Designing a minibinder against a DUF3006 family protein

The starting design is a helical minibinder of 77 residues, modelled against a DUF3006 family protein from Halobacteriales. All structures here are computer models, and every effect on binding is a prediction drawn from them, with nothing measured.

Target sequence: MIPDGRYVAVVDRIEDGLAAVIPESDDEALEELLVDPEALPQPARHADAVLDIVVADGELSEATYDAEETERRKETTQSRFDRLSKRPPKDEEDDEES

Starting binder sequence: SRRERRREAFEAFLRAVAEDFRRKGREDIAAGLERVARTAPDELIDVIFEEVLAGLLGPHLRARFAAEIAEVRRLLQ

The binder sits across a helix of the target and its neighboring strands. Binder residues Phe21, Ile29, Leu33, Ile48 and Val52 lie along the helix, against target Thr77, Gln78, Phe81 and Leu84. On the strands, binder Arg23 and Arg64 form salt bridges with target Asp12, and binder Lys24 pairs with target Asp48. Each design below is built from the running best and compared with it, and all substitutions are in the binder.

1. What happens with Arg23→His/Lys24→Leu/Ile48→Leu/Ala54→Arg? Arg23 and Lys24 pair with target Asp12 and Asp48, Ile48 rests on target Leu84, and Ala54 grazes target Arg80. The design is a far poorer predicted binder, with no reliable placement on the target. Giving up the positive charges that face the aspartates is a plausible cause, though no substitution is isolated.

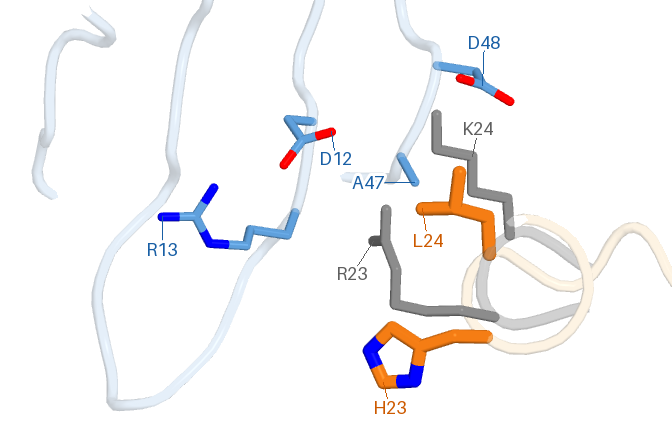
Lys24→Leu and Arg23→His, laid onto the earlier design's pose near target Asp12, Arg13, Ala47 and Asp48, with old side chains gray, new ones orange and target residues blue. Here and below, any dashes link polar atoms that lie close in one sampled model; the text follows the consensus of the predictions, so the two can differ.

2. How does Pro59→Phe fare? Pro59, in the fourth helix, lies against Ala29 in a target loop. The modelled interface deteriorates. Phenylalanine finds no lasting contact, which suggests that the compact proline ring fits this spot better than a projecting aromatic one.

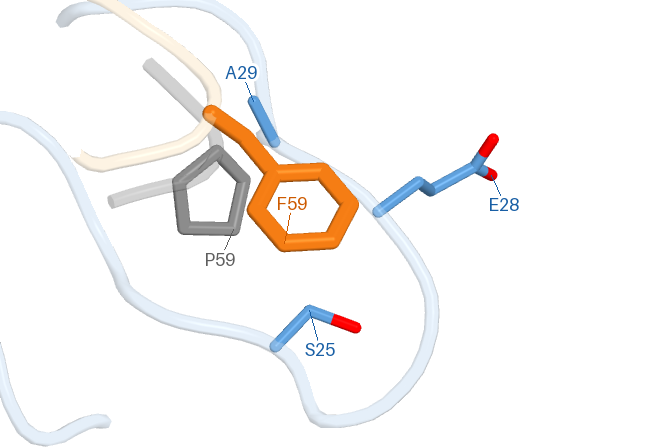
Pro59→Phe beside target Ser25, Glu28 and Ala29.

3. What follows from Lys24→Pro/Asp28→Glu/Leu33→Gln/Leu44→Val? Lys24 contacts target Ala47 and Asp48, Asp28 brushes target Gln78 and Phe81, Leu33 packs against that phenylalanine, and Leu44 has no regular partner. Predicted binding is much weaker, and the binder's position becomes uncertain. Proline removes a charge and may distort the first helix, while glutamine is a polar replacement in a hydrophobic contact. Either could contribute.

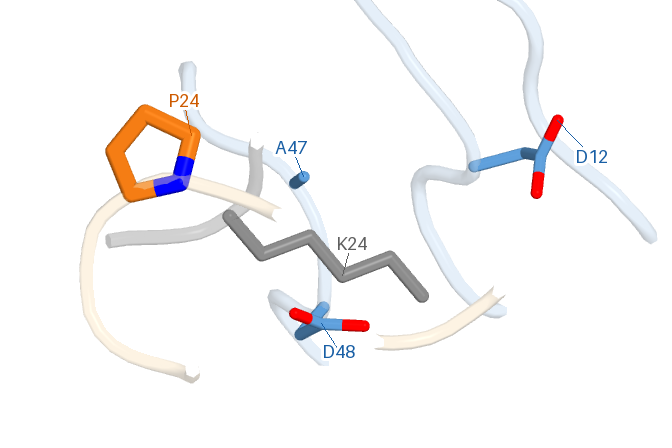
Lys24→Pro near target Asp12, Ala47 and Asp48.

4. What does Leu33→Val do? Leu33 reaches from the second helix to the ring of target Phe81. The substitution is computed to be strongly unfavorable, leaving no dependable model of the complex. Valine is hydrophobic too, but shorter and less suited to helices, so this position probably needs leucine's reach and shape.

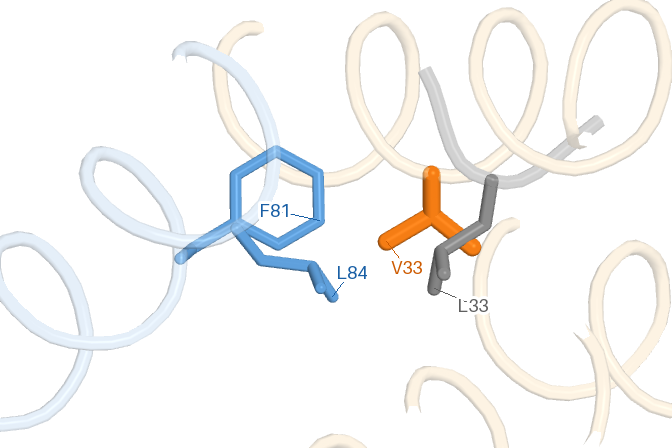
Leu33→Val with target Phe81 and Leu84.

5. What is the effect of Glu51→Val? Glu51, in the third helix, only skims target Leu84. The design is expected to be a weaker binder, and its pose is no longer well defined. So faint a contact does not explain the result.

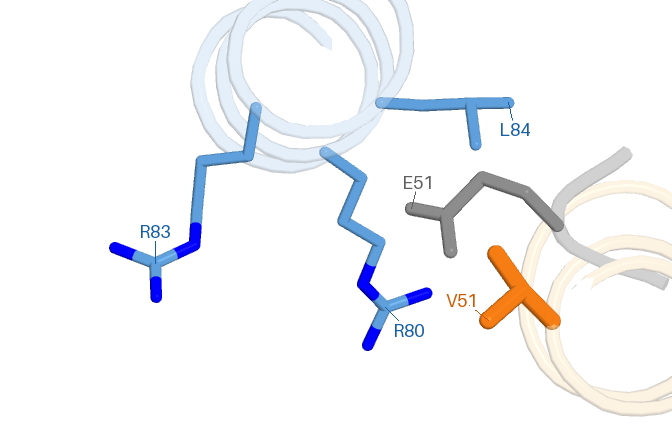
Glu51→Val near target Arg80, Arg83 and Leu84.

6. Where does Ile29→Val/Pro59→Gly/Ala63→Leu/Arg64→Phe lead? Ile29 lies against target Gln78 and Phe81, Pro59 and more faintly Ala63 touch target Ala29, and Arg64 pairs with target Asp12. The modelled interface deteriorates sharply, with no trustworthy pose. Smaller packing residues and the removal of a charge may each take a toll, but their shares cannot be separated.

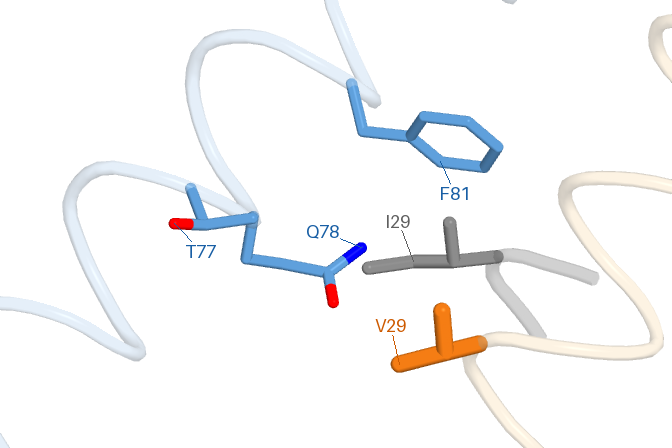
Ile29→Val with target Thr77, Gln78 and Phe81.

7. How does Gly58→Leu turn out? Gly58 sits in the loop before the fourth helix, without a regular target partner. This design is predicted to bind far more tightly and becomes the running best. Leu58 packs against Val10 on a target strand, and binder His60 gains a hydrogen bond to target Asp12. The new side chain probably covers unused hydrophobic surface, and may also steady the loop.

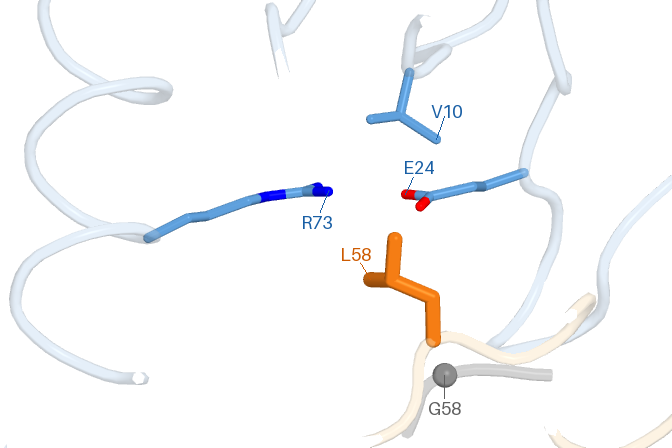
Gly58→Leu among target Val10, Glu24 and Arg73.

8. What comes of Arg38→Glu/Leu44→Glu/Leu61→Glu/Ala63→Arg? None of these residues holds a contact with the target in the running best. The set is computed to be favorable, and all four are carried forward. Arg63 lies against target Ala29 and hydrogen-bonds to its backbone. Glu38 and Glu44 find no steady partner, while Glu61 sits near the like charges of target Asp12 and Asp48. The reach of Arg63 may help, but the credit belongs to the group.

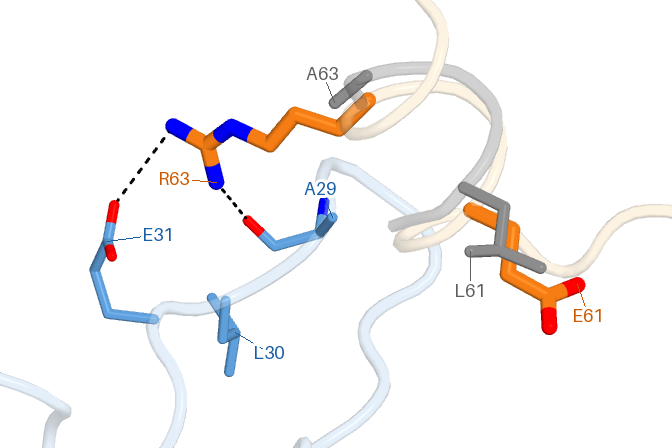
Ala63→Arg and Leu61→Glu, with target Ala29, Leu30 and Glu31.

9. How does the binder respond to Ile48→Val/Gly55→Ala/Leu58→Glu/His60→Arg? Ile48 touches target Leu84, the Gly55 backbone bonds to target Arg80, Leu58 covers target Val10, and His60 contacts target Asp12 and Ile22. It is expected to be a much weaker binder. Ala55 keeps the backbone bond and adds packing, and Arg60 bonds to the backbone of target Pro23 and Leu30 instead of Asp12. However, Val48 and Glu58 lose their contacts, and Arg63 loses its hydrogen bond. The lost hydrophobic packing may outweigh the additions.

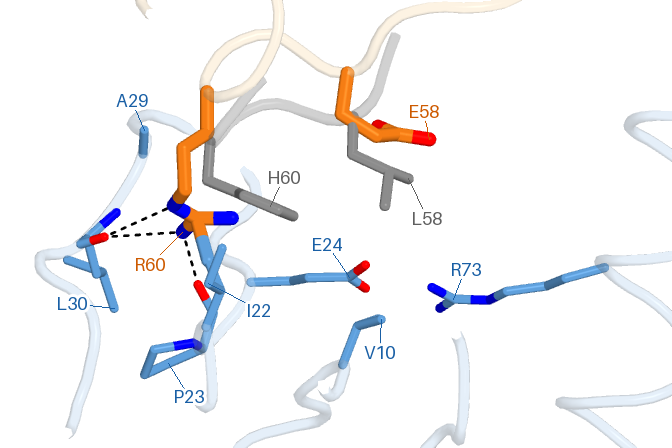
His60→Arg and Leu58→Glu, with target Val10, Ile22, Pro23, Glu24, Ala29, Leu30 and Arg73.

10. What results from Ile48→Thr/Leu58→Trp/Pro59→Val/Arg64→Glu? Ile48 and Leu58 rest on target Leu84 and Val10, Pro59 now just brushes target Ala29, and Arg64 pairs with target Asp12. The combination is computed to be highly unfavorable. The binder shifts, with Trp58 spreading over target Val10, Asp48, Arg73 and Lys74, and Val59 meeting target Glu24. Thr48 makes little contact and Glu64 none, while binder Arg26 and Gly55 let go of target Lys74 and Arg80. The bulky tryptophan may displace the binder, though the other substitutions cloud that reading.

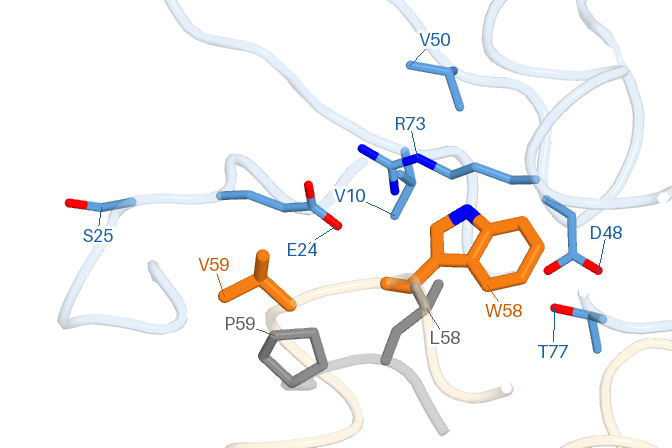
Leu58→Trp and Pro59→Val, with target Val10, Glu24, Asp48, Arg73 and Thr77.

11. What does Leu56→Phe bring? In the running best, Leu56 in the third helix nestles against target Arg80 and Phe81. The result is a poorer predicted binder. Phe56 keeps those contacts and extends to target Thr77 and Leu84, but binder Leu33 loses its hold on Phe81. The larger ring seems to crowd out a valuable neighbor.

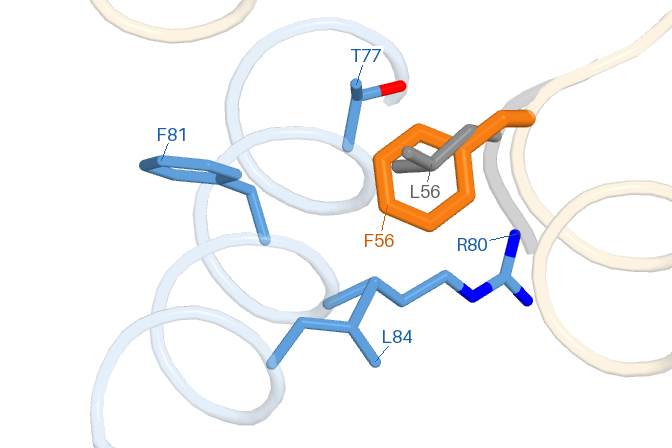
Leu56→Phe with target Thr77, Arg80, Phe81 and Leu84.

12. What about Asp28→Glu/Glu51→Asp/Leu58→Glu/Arg63→Leu? Asp28 and Glu51 graze target Phe81 and Leu84, Leu58 covers target Val10, and Arg63 bonds to target Ala29. The design is predicted to bind more weakly. Glu58 trades Val10 for a salt bridge with target Arg73, but lies near target Glu24, and Glu28 approaches target Asp82. Leu63 keeps its packing without the hydrogen bond, and Asp51 touches Leu84 while binder Ile48 loses it. Repulsion and altered packing may together outweigh the new charge pair.

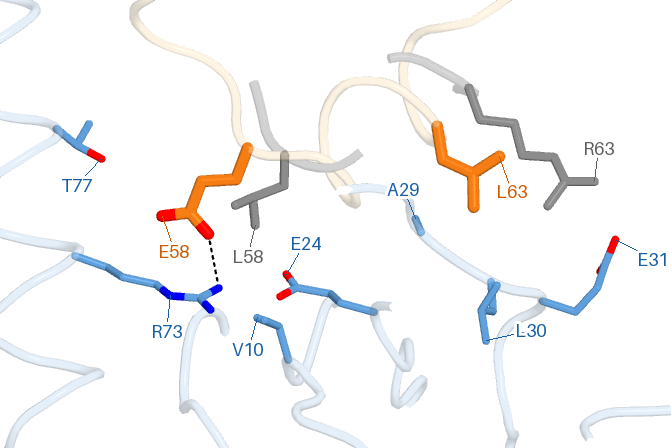
Leu58→Glu and Arg63→Leu, with target Val10, Glu24, Ala29, Leu30 and Arg73.

13. How does Lys24→Val play out? Lys24, in the first helix, lies along target Ala47 and Asp48 and forms a salt bridge with the latter. The modelled interface deteriorates greatly. Valine still touches Asp48, but the salt bridge and the Ala47 contact are gone. Together with the leucine and proline designs, this suggests a need for a long, positively charged side chain.

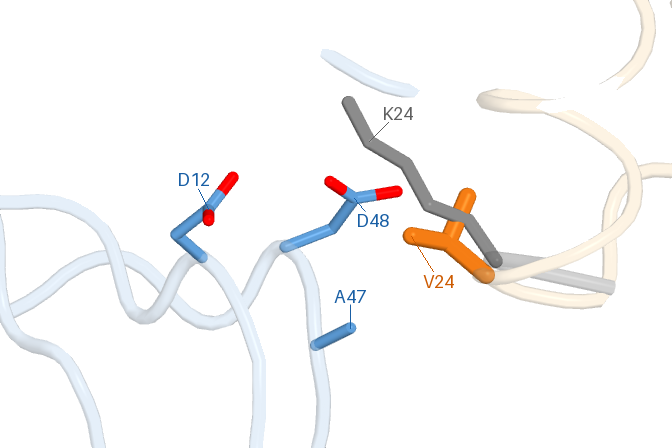
Lys24→Val near target Asp12, Ala47 and Asp48.

14. What does Ile29→Val do by itself? Ile29, in the second helix, packs against target Gln78 and Phe81. The design is a much poorer predicted binder. Valine, just a methyl group smaller, only skims these residues. Binder Arg26 also loses target Lys74, and binder Leu56 moves from target Arg80 to Thr77. Isoleucine's extra length apparently helps seat its neighbors too.

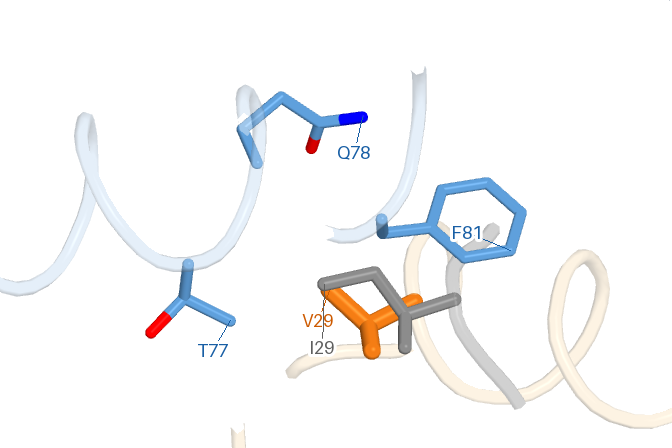
Ile29→Val beside target Thr77, Gln78 and Phe81.

15. What is the outcome of Arg64→Leu? Arg64, in the fourth helix, pairs with target Asp12 while lying near the like charge of target Arg13. The substitution is computed to be unfavorable. Leucine makes no lasting contact, so the salt bridge appears to be worth more than the nearby repulsion costs. The phenylalanine and glutamate designs are consistent with this.

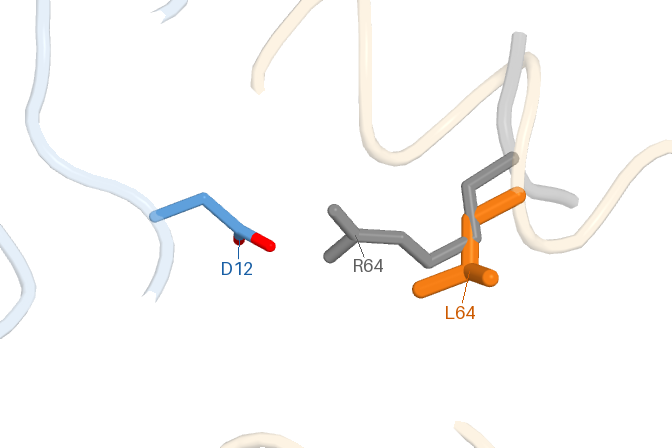
Arg64→Leu near target Asp12.

16. What happens with Asp28→Ser? Asp28, in the second helix, makes only glancing contact with target Phe81. The modelled interface improves, and this design becomes the running best. Ser28 lightly touches target Gln78 and Phe81, binder Ile29 extends its packing to target Thr77, and Arg63 gives up its hydrogen bond. A small neutral residue may let the helix settle closer, and it removes an acid from the vicinity of target Asp82.

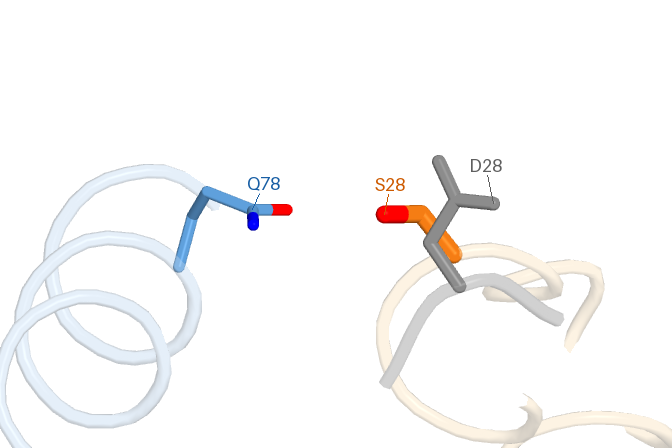
Asp28→Ser near target Gln78.

Design 16 is the best overall, carrying Asp28→Ser/Arg38→Glu/Leu44→Glu/Gly58→Leu/Leu61→Glu/Ala63→Arg. It is predicted to bind far more tightly than the starting design, with a confidently modelled interface.

Final binder sequence: SRRERRREAFEAFLRAVAEDFRRKGRESIAAGLERVAETAPDEEIDVIFEEVLAGLLLPHERRRFAAEIAEVRRLLQ

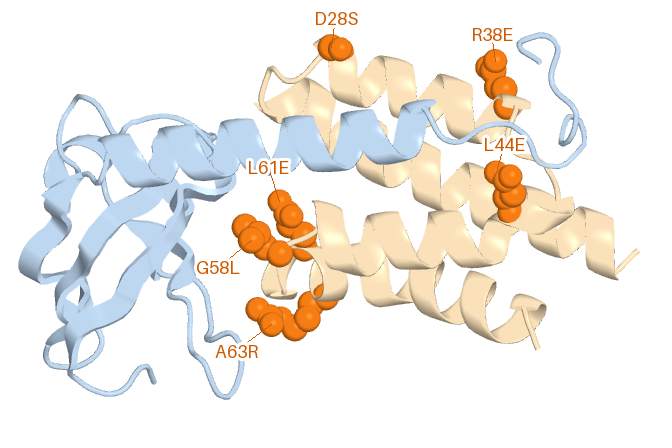
The whole final complex, with the target pale blue, the binder pale orange and side chains that differ from the start as orange spheres.

Along the target helix, the predictions favor closely fitted hydrophobic side chains: binder Ile29, Leu33 and Leu56 around target Phe81, supported by binder Phe21 on target Thr77 and binder Ile48 on target Leu84. Size matters in both directions, since valine at 29 or 33 and phenylalanine at 56 each weaken predicted binding. Binder Arg26 and the Gly55 backbone add hydrogen bonds to this helix.

On the target strands, the predictions favor long, positive side chains, with binder Lys24 facing target Asp48 and binder Arg64 facing target Asp12, which binder Arg23 and His60 also engage. At the edges, they favor serine over aspartate at binder position 28, proline over phenylalanine at 59, and glutamate over valine at 51, where the final model shows a salt bridge to target Arg87. They strongly prefer leucine to glycine at 58, although its contact with target Val10 is not evident in the final model. They argue against neutralizing the partners of the target's aspartates, trimming the side chains around target Phe81, or adding bulk that displaces a neighbor's contact.